# Designing an antibody Fv against a Pandoraea XRE family regulator

The target is an XRE family transcriptional regulator from Pandoraea: MTIHHTHQLAILGEILIHSRHAKHLTTAELASHLNRPESFVIEYESGEYRLDLPELVDIADALGIDIVELVNLYQQRIWLSTARS

The starting Fv, numbered sequentially along each of its VH and VL chains, is: VH: EVQLLESGGGLVQPGGSLRLSCAASGFTYSSYGMSWVRQAPGKGLEWVSSIIIPTGTTYYADSVKGRFTISRDNSKNTLYLQMNSLRAEDTAVYYCARPVPVDDDPDRTMMVWGQGTTVTVSS VL: QAVLTQPASLSASPGASASLTCTLRSGFNVDLNIIYWYQQKPGSPPQYLLRYLSDSDKQQGSGVPSRFSGSKDASANAGILLISGLQSEDEADYYCMIIYNNRLVFGGGTKLTVL

Co-folded model of the target and the binder:
């Protein structure tokens, strides 16, 4: 597995954590809505699991957010970040 | 300290061209996206153009697309705005800005704006 | 149709609070947008005040007094800049901004008068 986009995956995870909290959902409750194990939610929120587009769309639907707006927020966060640490 | 200094403004006739420069200092210039924002006399702020990191992709407001070109020279820590086919409505103070701050910056060293350079387009 | 709408002016008394709104157009969700706030005094460039996404993801500008704070009213689809303990020096123009599709989008600005 390549280690590309570690920083970007962490940013996406933070966005999805905040979105889940806005819906007052626990990781277990969201995992149940997604029909996935709780470890799936924990791992993508930490950036350890690389989401594909279908998975991201399913998560956005479960959180009641527009996928286009989610991508826009992701781009805002990436644009704010420096390319190096 | 972080500083941005714009230059190159002046009086130009409609249809003319002008090149603005923005000298940057006090930060790792190549690590930040940069923007131009303008303000017509007595009016609000209007975004003009940005160049983002890491791709160097450029973005333009519809009102200037095709006429203005943003570029940067990392070896000189300088941002440029080439303005062609100038119109009266381009008359404004032009600010160079390091856009929004890095989220994880503990210094909270924020968006920096230059003092601006004035462009007047009139016959 | 403007993406961000701010009232053109607002007046408040010294010592009171002012609540400046920045309403996003239908089709934008305030909960998914970082709202940036700028202050501009006559003859000066804008100065960054703060940004607000949520209570856990916000930032106060360096040297900006704590009496300035951000929040959101989701039911109005609006970002809010709250200025408490108003001082005469707070009289200024205030702009909100969002980043959308890699573009900076400014509101029209609110002129705050402290009387």
């Amino acid at each position: 597995m390549t280690i590309h986009h570690t920083h970007q995956l962490a940013i996406l995870g933070e966005i999805l954590i905040h979105s889940r909290h806005a819906k007052h959902l626990t990781t277990a409750e969201l995992a149940s809505h997604l029909n996935r194990p709780e470890s799936f939610v924990i791992e993508y929120e930490s950036g350890e699991y690389r989401l594909d587009l279908p998975e991201l769309v399913d998560i956005a639907d479960a959180l009641g957010i527009d996928i286009v707006e989610l991508v826009n927020l992701y781009q805002q966060r990436i644009w704010l970040s420096t390319a190096r640490s | 300290e972080v500083q941005l200094l714009e230059s190159g403004g002046g009086l130009v006739q409609p249809g003319g061209s002008l090149r603005l420069s923005c000298a940057a200092s006090g930060f790792t210039y190549s690590s930040y996206g940069m923007s131009w924002v303008r303000q017509a006399p007595g009016k609000g702020l209007e975004w003009v153009s940005s160049i983002i990191i890491p791709t160097g992709t450029t973005y333009y407001a519809d009102s200037v697309k095709g006429r203005f070109t943003i570029s940067r020279d990392n070896s000189k820590n300088t941002l440029y705005l080439q303005m062609n086919s100038l119109r009266a409505e381009d008359t404004a103070v032009y600010y160079c800005a390091r856009p929004v701050p890095v989220d994880d910056d503990p210094d909270r060293t924020m968006m920096v704006w230059g003092q601006g350079t004035t462009v007047t387009v009139s016959s | 149709q403007a993406v961000l709408t701010q009232p053109a002016s607002l007046s408040a008394s010294p010592g009171a609070s002012a609540s400046l709104t920045c309403t996003l157009r239908s089709g934008f969700n305030v909960d998914l947008n970082i709202i940036y706030w700028y202050q501009q005094k006559p003859g000066s460039p804008p100065q960054y005040l703060l940004r607000y996404l949520s209570d856990s993801d916000k930032q106060q500008g360096s040297g900006v007094p704590s009496r300035f704070s951000g929040s959101k009213d989701a039911s109005a689809n609006a970002g809010i800049l709250l200025i408490s303990g108003l001082q005469s020096e707070d009289e200024a123009d205030y702009y909100c901004m969002i980043i959308y599709n890699n573009r900076l989008v400014f509101g029209g600005g609110t002129k705050l008068t402290v009387l």

All structures and outcomes here are computed predictions rather than measurements, and real binding may differ.

## VH Ile52Leu

Is VH Ile52Leu predicted to improve or worsen binding relative to the starting design? Neither; it looks neutral.

In CDR-H2, isoleucine and leucine both rest against target Trp79. The two are similar in size and hydrophobicity, which probably makes them interchangeable beside the indole ring. The starting design remains the reference, the best design so far, on which each variant is built.

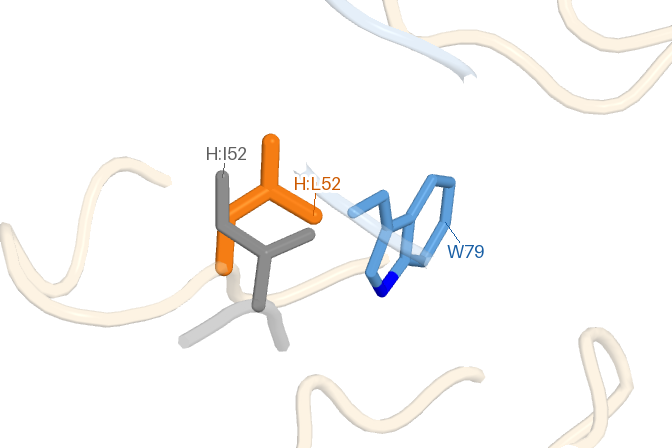
VH Ile52Leu beside target Trp79, with the old side chain in gray, the new one in orange and the target in blue. Dashes in these pictures mark polar contacts in a single prediction; only those that persist from model to model count as bonds in the text.

## VH Val102Tyr

Compare the VH Val102Tyr variant with the reference: which is expected to bind more tightly? Neither; they look equivalent.

This CDR-H3 residue trades packing against target Thr82 for packing against target Arg77. Elsewhere, VL Ile99 loses its backbone hydrogen bond to target Asn72. Gains and losses may roughly cancel, and the change is not kept.

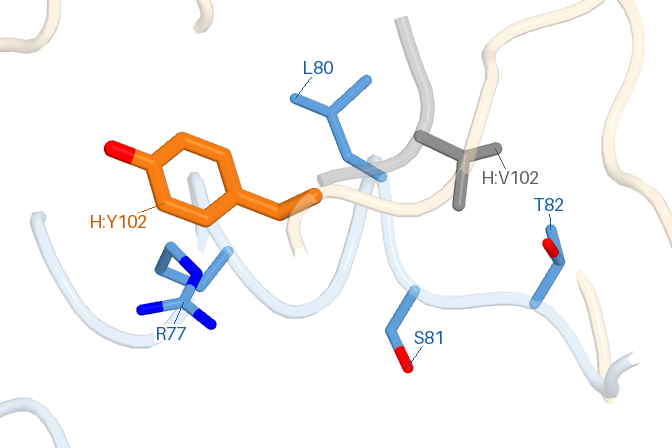
VH Val102Tyr with target Arg77, Leu80, Ser81 and Thr82.

## VL Ile99Ser

Is VL Ile99Ser predicted to harm binding? No, it is likely neutral.

In CDR-L3, isoleucine lies against target Gln76 and Trp79, while its backbone hydrogen-bonds to target Asn72 and Gln76. The smaller serine retains only the Gln76 interactions. New packing may compensate, as VH Val102 meets target Ser81 and VL Tyr36 meets target Leu80. The reference is unchanged.

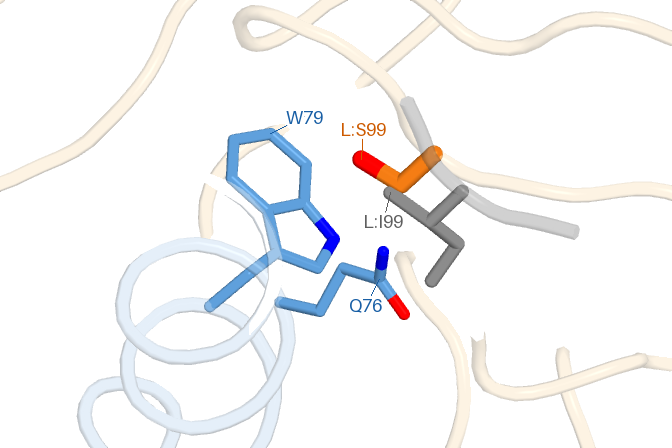
VL Ile99Ser with target Gln76 and Trp79.

## VL Tyr100Lys

How does VL Tyr100Lys change predicted affinity? It probably leaves it unchanged.

The CDR-L3 tyrosine sits against target Asn72, whereas lysine only grazes target Val68, Glu69 and Asn72, forming no salt bridge. VL Asn33 also loses its hydrogen bond to target Gln76. The contacts do not explain why these losses are tolerated. Tyrosine stays.

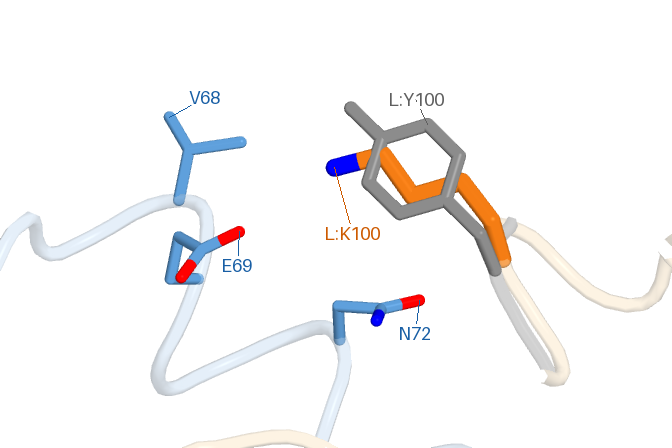
VL Tyr100Lys with target Val68, Glu69 and Asn72.

## VL Ile34Glu

Can you tell whether VL Ile34Glu improves or worsens predicted binding? It worsens it.

The CDR-L1 isoleucine makes a hydrophobic contact with target Leu73. The variant cannot be placed reliably on the target, so its contacts are unknown. Plausibly, a carboxylate beside leucine gives up water without gaining a polar partner. The change is dropped.

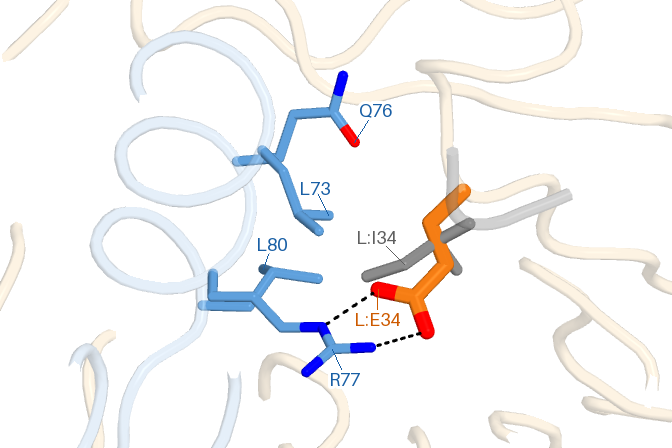
VL Ile34Glu with target Leu73, Gln76, Arg77 and Leu80.

## VL Leu32Asp + Ile99Ser + Leu104Phe

Which is expected to bind more tightly, the VL Leu32Asp + Ile99Ser + Leu104Phe variant or the reference? The reference, which is retained.

There, VL Leu32 in CDR-L1 leans on target Glu69, and VL Leu104 in CDR-L3 brushes target Trp79. The variant has no dependable binding geometry. Since Ile99Ser alone looks neutral, suspicion falls on the other changes or the combination: aspartate could repel Glu69, and phenylalanine could crowd Trp79.

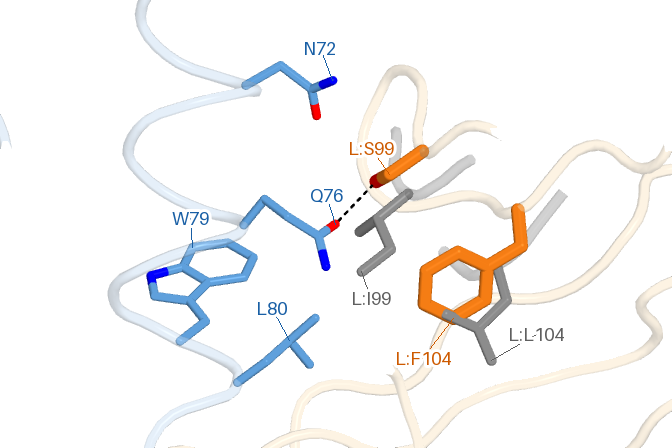
VL Ile99Ser + Leu104Phe with target Asn72, Gln76, Trp79 and Leu80.

## VH Pro101Tyr + VL Leu32Asn + VL Ser56Gln

Is VH Pro101Tyr + VL Leu32Asn + VL Ser56Gln expected to harm binding? Yes, it is likely harmful.

In the reference, VH Pro101 in CDR-H3 lightly touches target Leu80, VL Ser56 in CDR-L2 skims target His18, and VL Leu32 rests on target Glu69. The variant's placement is uncertain. Losing proline's rigidity or leucine's nonpolar surface might matter, but no single change can be blamed. None is kept.

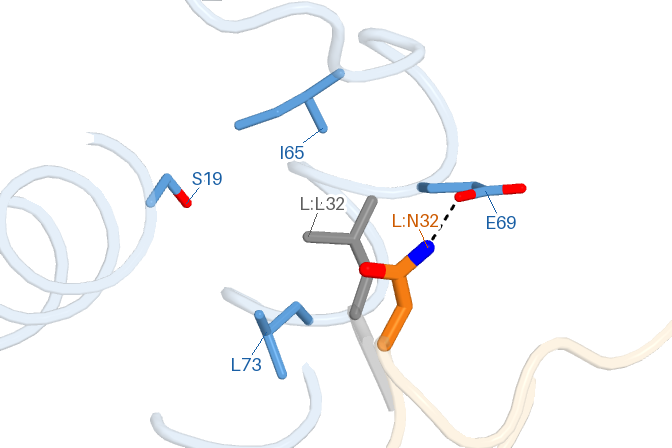
VL Leu32Asn with target Ser19, Ile65, Glu69 and Leu73.

## VH Asp104Asn + VH Met110Glu + VL Ile99Thr

How does VH Asp104Asn + VH Met110Glu + VL Ile99Thr change computed affinity? It probably raises it.

The two VH positions, both in CDR-H3, make no consistent target contact before or after. VL Thr99 preserves the backbone hydrogen bonds to target Asn72 and Gln76 but gives up isoleucine's packing against Gln76 and Trp79. The Fv shifts, bringing VH Tyr32 against target Ala83 and VH Met111 against target Trp79. That repositioning may be the benefit, though it cannot be traced to one change. This variant becomes the reference.

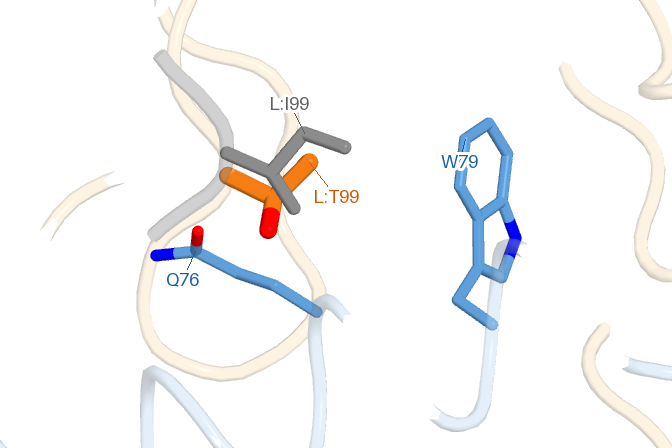
VL Ile99Thr with target Gln76 and Trp79.

## VH Ile53Val + VL Asn29Val + VL Asp57Gln

Does VH Ile53Val + VL Asn29Val + VL Asp57Gln improve or worsen modelled binding? It worsens it greatly.

In the reference, VH Ile53 in CDR-H2 contacts target Thr82, and VL Asn29 in CDR-L1 grazes target Glu69. VL Asp57 in CDR-L2 lies against target His18 and forms a salt bridge with target Arg77. Neutral glutamine cannot replace that charge pair, making it a reasonable suspect, but the changes come together and yield no trustworthy complex. All are discarded.

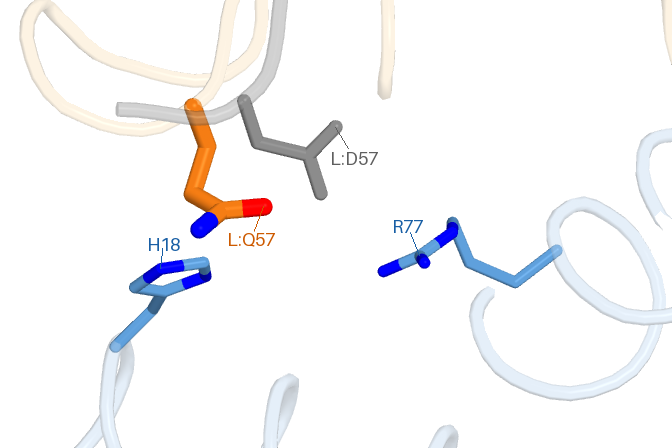
VL Asp57Gln with target His18 and Arg77, the variant overlaid on the reference pose.

## VH Pro99Asn

Compare the VH Pro99Asn variant with the reference: which is predicted to bind more tightly? The reference, by a wide margin.

This CDR-H3 proline presses against target Trp79, and with asparagine no reliable arrangement emerges. Proline offers a compact nonpolar ring and restrains the backbone, so a flexible, polar replacement may cost both packing and loop shape. Proline stays.

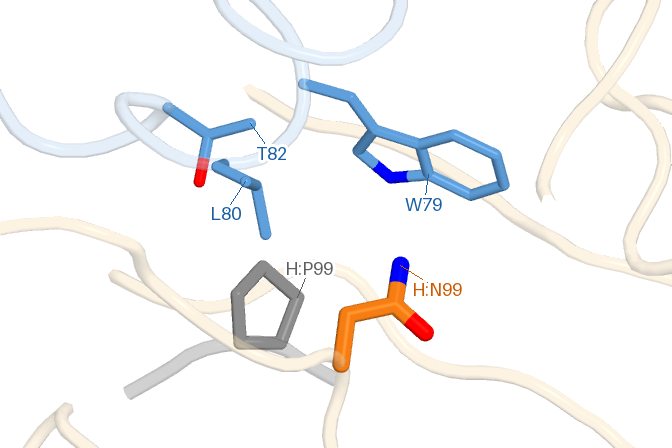
VH Pro99Asn with target Trp79, Leu80 and Thr82.

## VH Pro54Ile + VL Phe28Leu + VL Leu32Arg

Is VH Pro54Ile + VL Phe28Leu + VL Leu32Arg predicted to harm binding? Yes, it is likely harmful.

VL Arg32 still packs against target Glu69 and adds a salt bridge to it, while VL Leu28 loses phenylalanine's faint contact with that residue. VH Ile54 in CDR-H2 just reaches target Gln8, where proline has no steady contact. Elsewhere, VH Met111 gains packing with target Leu80, but VL Asn101 loses its backbone hydrogen bond to target Asn72. The new charge pair apparently fails to offset the combined costs, and the reference stands.

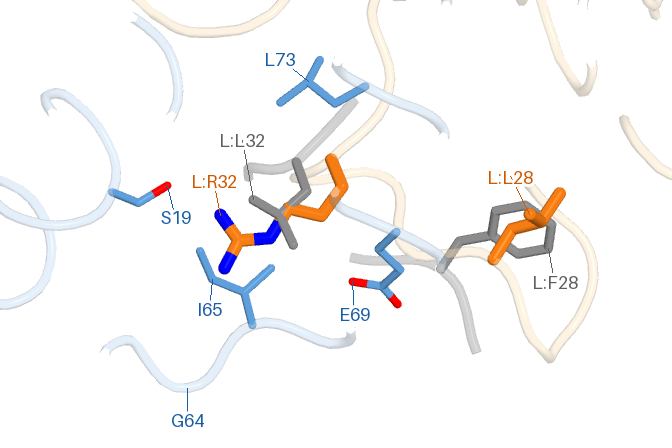
VL Leu32Arg + Phe28Leu with target Ser19, Gly64, Ile65, Glu69 and Leu73.

## VH Thr109Met

How does VH Thr109Met change predicted affinity? It probably lowers it.

The CDR-H3 threonine only brushes target Leu80, and the variant's position on the target is unresolved, so the contacts leave the result unexplained. A longer side chain without a hydroxyl might disturb the loop. Threonine is retained.

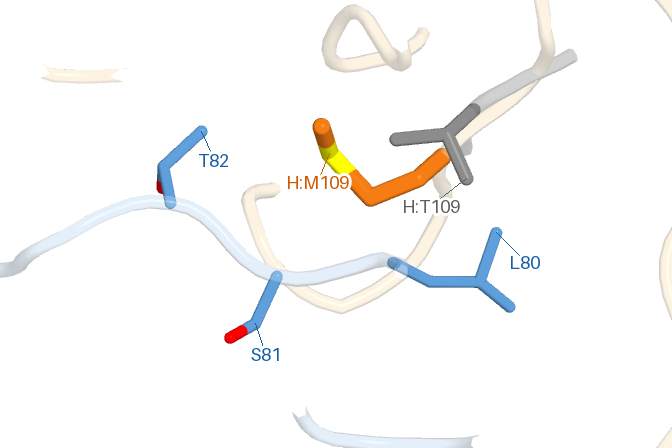
VH Thr109Met with target Leu80, Ser81 and Thr82.

## VL Phe28Leu + Arg51Lys + Leu104Phe

Can you tell whether VL Phe28Leu + Arg51Lys + Leu104Phe improves or worsens expected binding? It worsens it sharply.

In the reference, the framework residue VL Arg51 lies against target Leu80, while VL Phe28 and Leu104 skim target Glu69 and Trp79, respectively. The variant gives no convincing complex. Lysine keeps the charge but lacks arginine's flat guanidinium surface, which may matter for packing. The other changes each appear in an earlier unfavorable combination, however, so the cause remains open. None is carried forward.

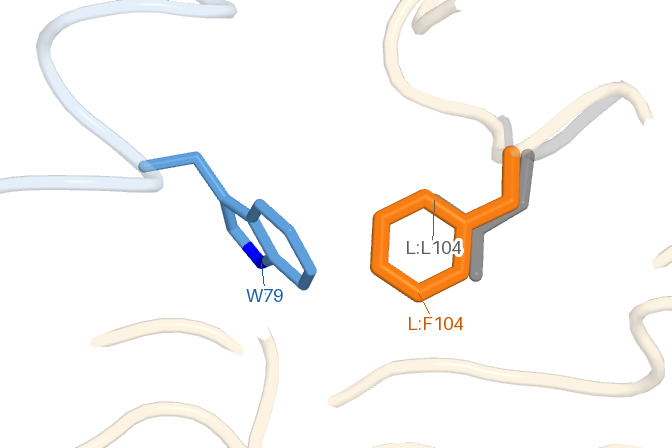
VL Leu104Phe with target Trp79, the variant overlaid on the reference pose.

## VH Gly33Leu

Which is predicted to bind more tightly, the VH Gly33Leu variant or the reference? The Gly33Leu variant.

In CDR-H1, glycine hardly reaches target Trp79, whereas leucine packs against it. VH Pro99 and Met111 lose their packing with that tryptophan, but target Thr82 gains contact with VH Tyr29 and backbone hydrogen bonding with VH Pro106. The benefit plausibly comes from leucine covering the indole and from the accompanying rearrangement. This variant becomes the reference.

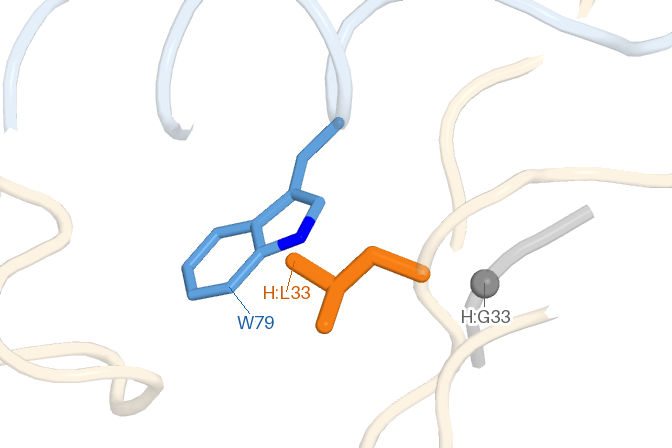
VH Gly33Leu with target Trp79.

## VH Leu33Gly + VH Met34Glu + VL Leu32Ala

Is VH Leu33Gly + VH Met34Glu + VL Leu32Ala expected to harm binding? No, it is likely beneficial.

Restoring VH Gly33 leaves only a light touch on target Trp79, which VH Glu34 also grazes; the methionine has no steady target contact. VL Ala32 keeps leucine's contact with target Glu69 but not with Ile65. Nearby, VL Asn29 now packs against and hydrogen-bonds to target Glu69, and VL Asn33 hydrogen-bonds to target Asn72. VH Pro106 loses packing and a backbone-to-backbone bond with target Thr82.

Alanine may let CDR-L1 settle closer, although its contribution is not isolated. This variant becomes the reference.

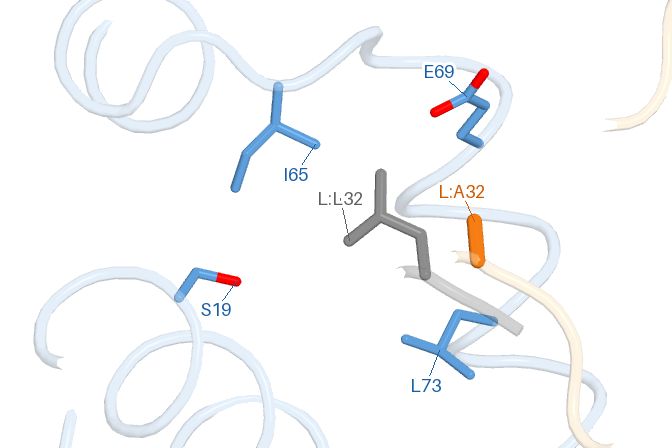
VL Leu32Ala with target Ser19, Ile65, Glu69 and Leu73.

## VH Pro99Tyr

How does VH Pro99Tyr change modelled affinity? It probably lowers it a great deal.

Proline now sits against target Leu80 and Thr82, whereas tyrosine contacts target Trp79 and Leu80. VL Asn102 exchanges packing for a hydrogen bond with Trp79, and VH Thr28 loses its backbone-to-backbone bond with target Ser85. Since asparagine also fares very poorly here, proline's compact shape and backbone restraint may be what counts. The change is not kept.

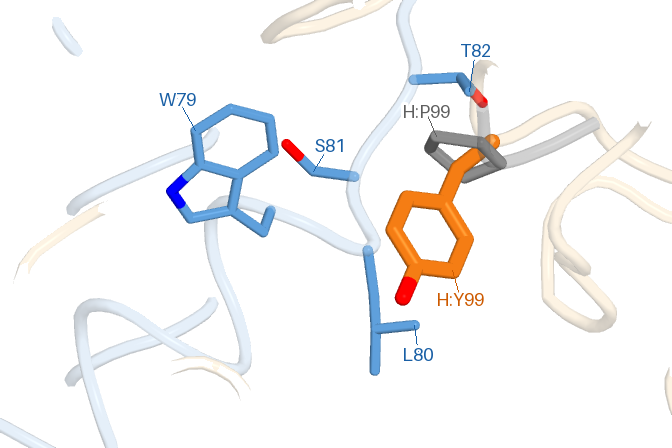
VH Pro99Tyr with target Trp79, Leu80, Ser81 and Thr82.

## The resulting design

The best design carries VH Met34Glu + Asp104Asn + Met110Glu and VL Leu32Ala + Ile99Thr. It is predicted to bind far better than the starting Fv, and its interface is modelled with confidence.

Its sequence is: VH: EVQLLESGGGLVQPGGSLRLSCAASGFTYSSYGESWVRQAPGKGLEWVSSIIIPTGTTYYADSVKGRFTISRDNSKNTLYLQMNSLRAEDTAVYYCARPVPVDNDPDRTEMVWGQGTTVTVSS VL: QAVLTQPASLSASPGASASLTCTLRSGFNVDANIIYWYQQKPGSPPQYLLRYLSDSDKQQGSGVPSRFSGSKDASANAGILLISGLQSEDEADYYCMITYNNRLVFGGGTKLTVL

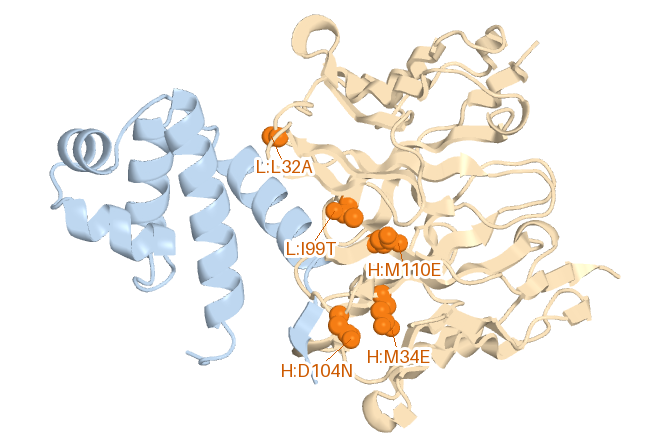
The whole final complex, with the target in pale blue, the Fv in pale orange and side chains that differ from the start as orange spheres.

## What this target wants from a binder

The predictions favor nonpolar cover along the target's helix. Target Leu73 meets VL Ile34 and Leu53. Target Trp79 meets VL Thr99, VL Leu104 and VH Ile52, where leucine also serves. Target Leu80 meets VH Pro99, VL Tyr36 and VL Arg51.

Around that patch they favor matched polar partners: acidic VL Asp57 for target Arg77, the amides of VL Asn29 and Asn33 for target Glu69, Asn72 and Gln76, and the backbone of VL Thr99 for Gln76. Beyond the helix, VH Thr28, Ser30, Tyr32 and Pro106 hold the target's Ser81 to Ser85 stretch through backbone hydrogen bonds.

Single changes argue for keeping proline at VH 99 and avoiding glutamate at VL 34 and methionine at VH 109. Leucine at VH 33 helps on its own, though the best design does without it. More tentatively, combined changes favor alanine over charged or polar residues at VL 32, and caution against replacing VL Asp57 or Arg51, shrinking VL Phe28 or enlarging VL Leu104.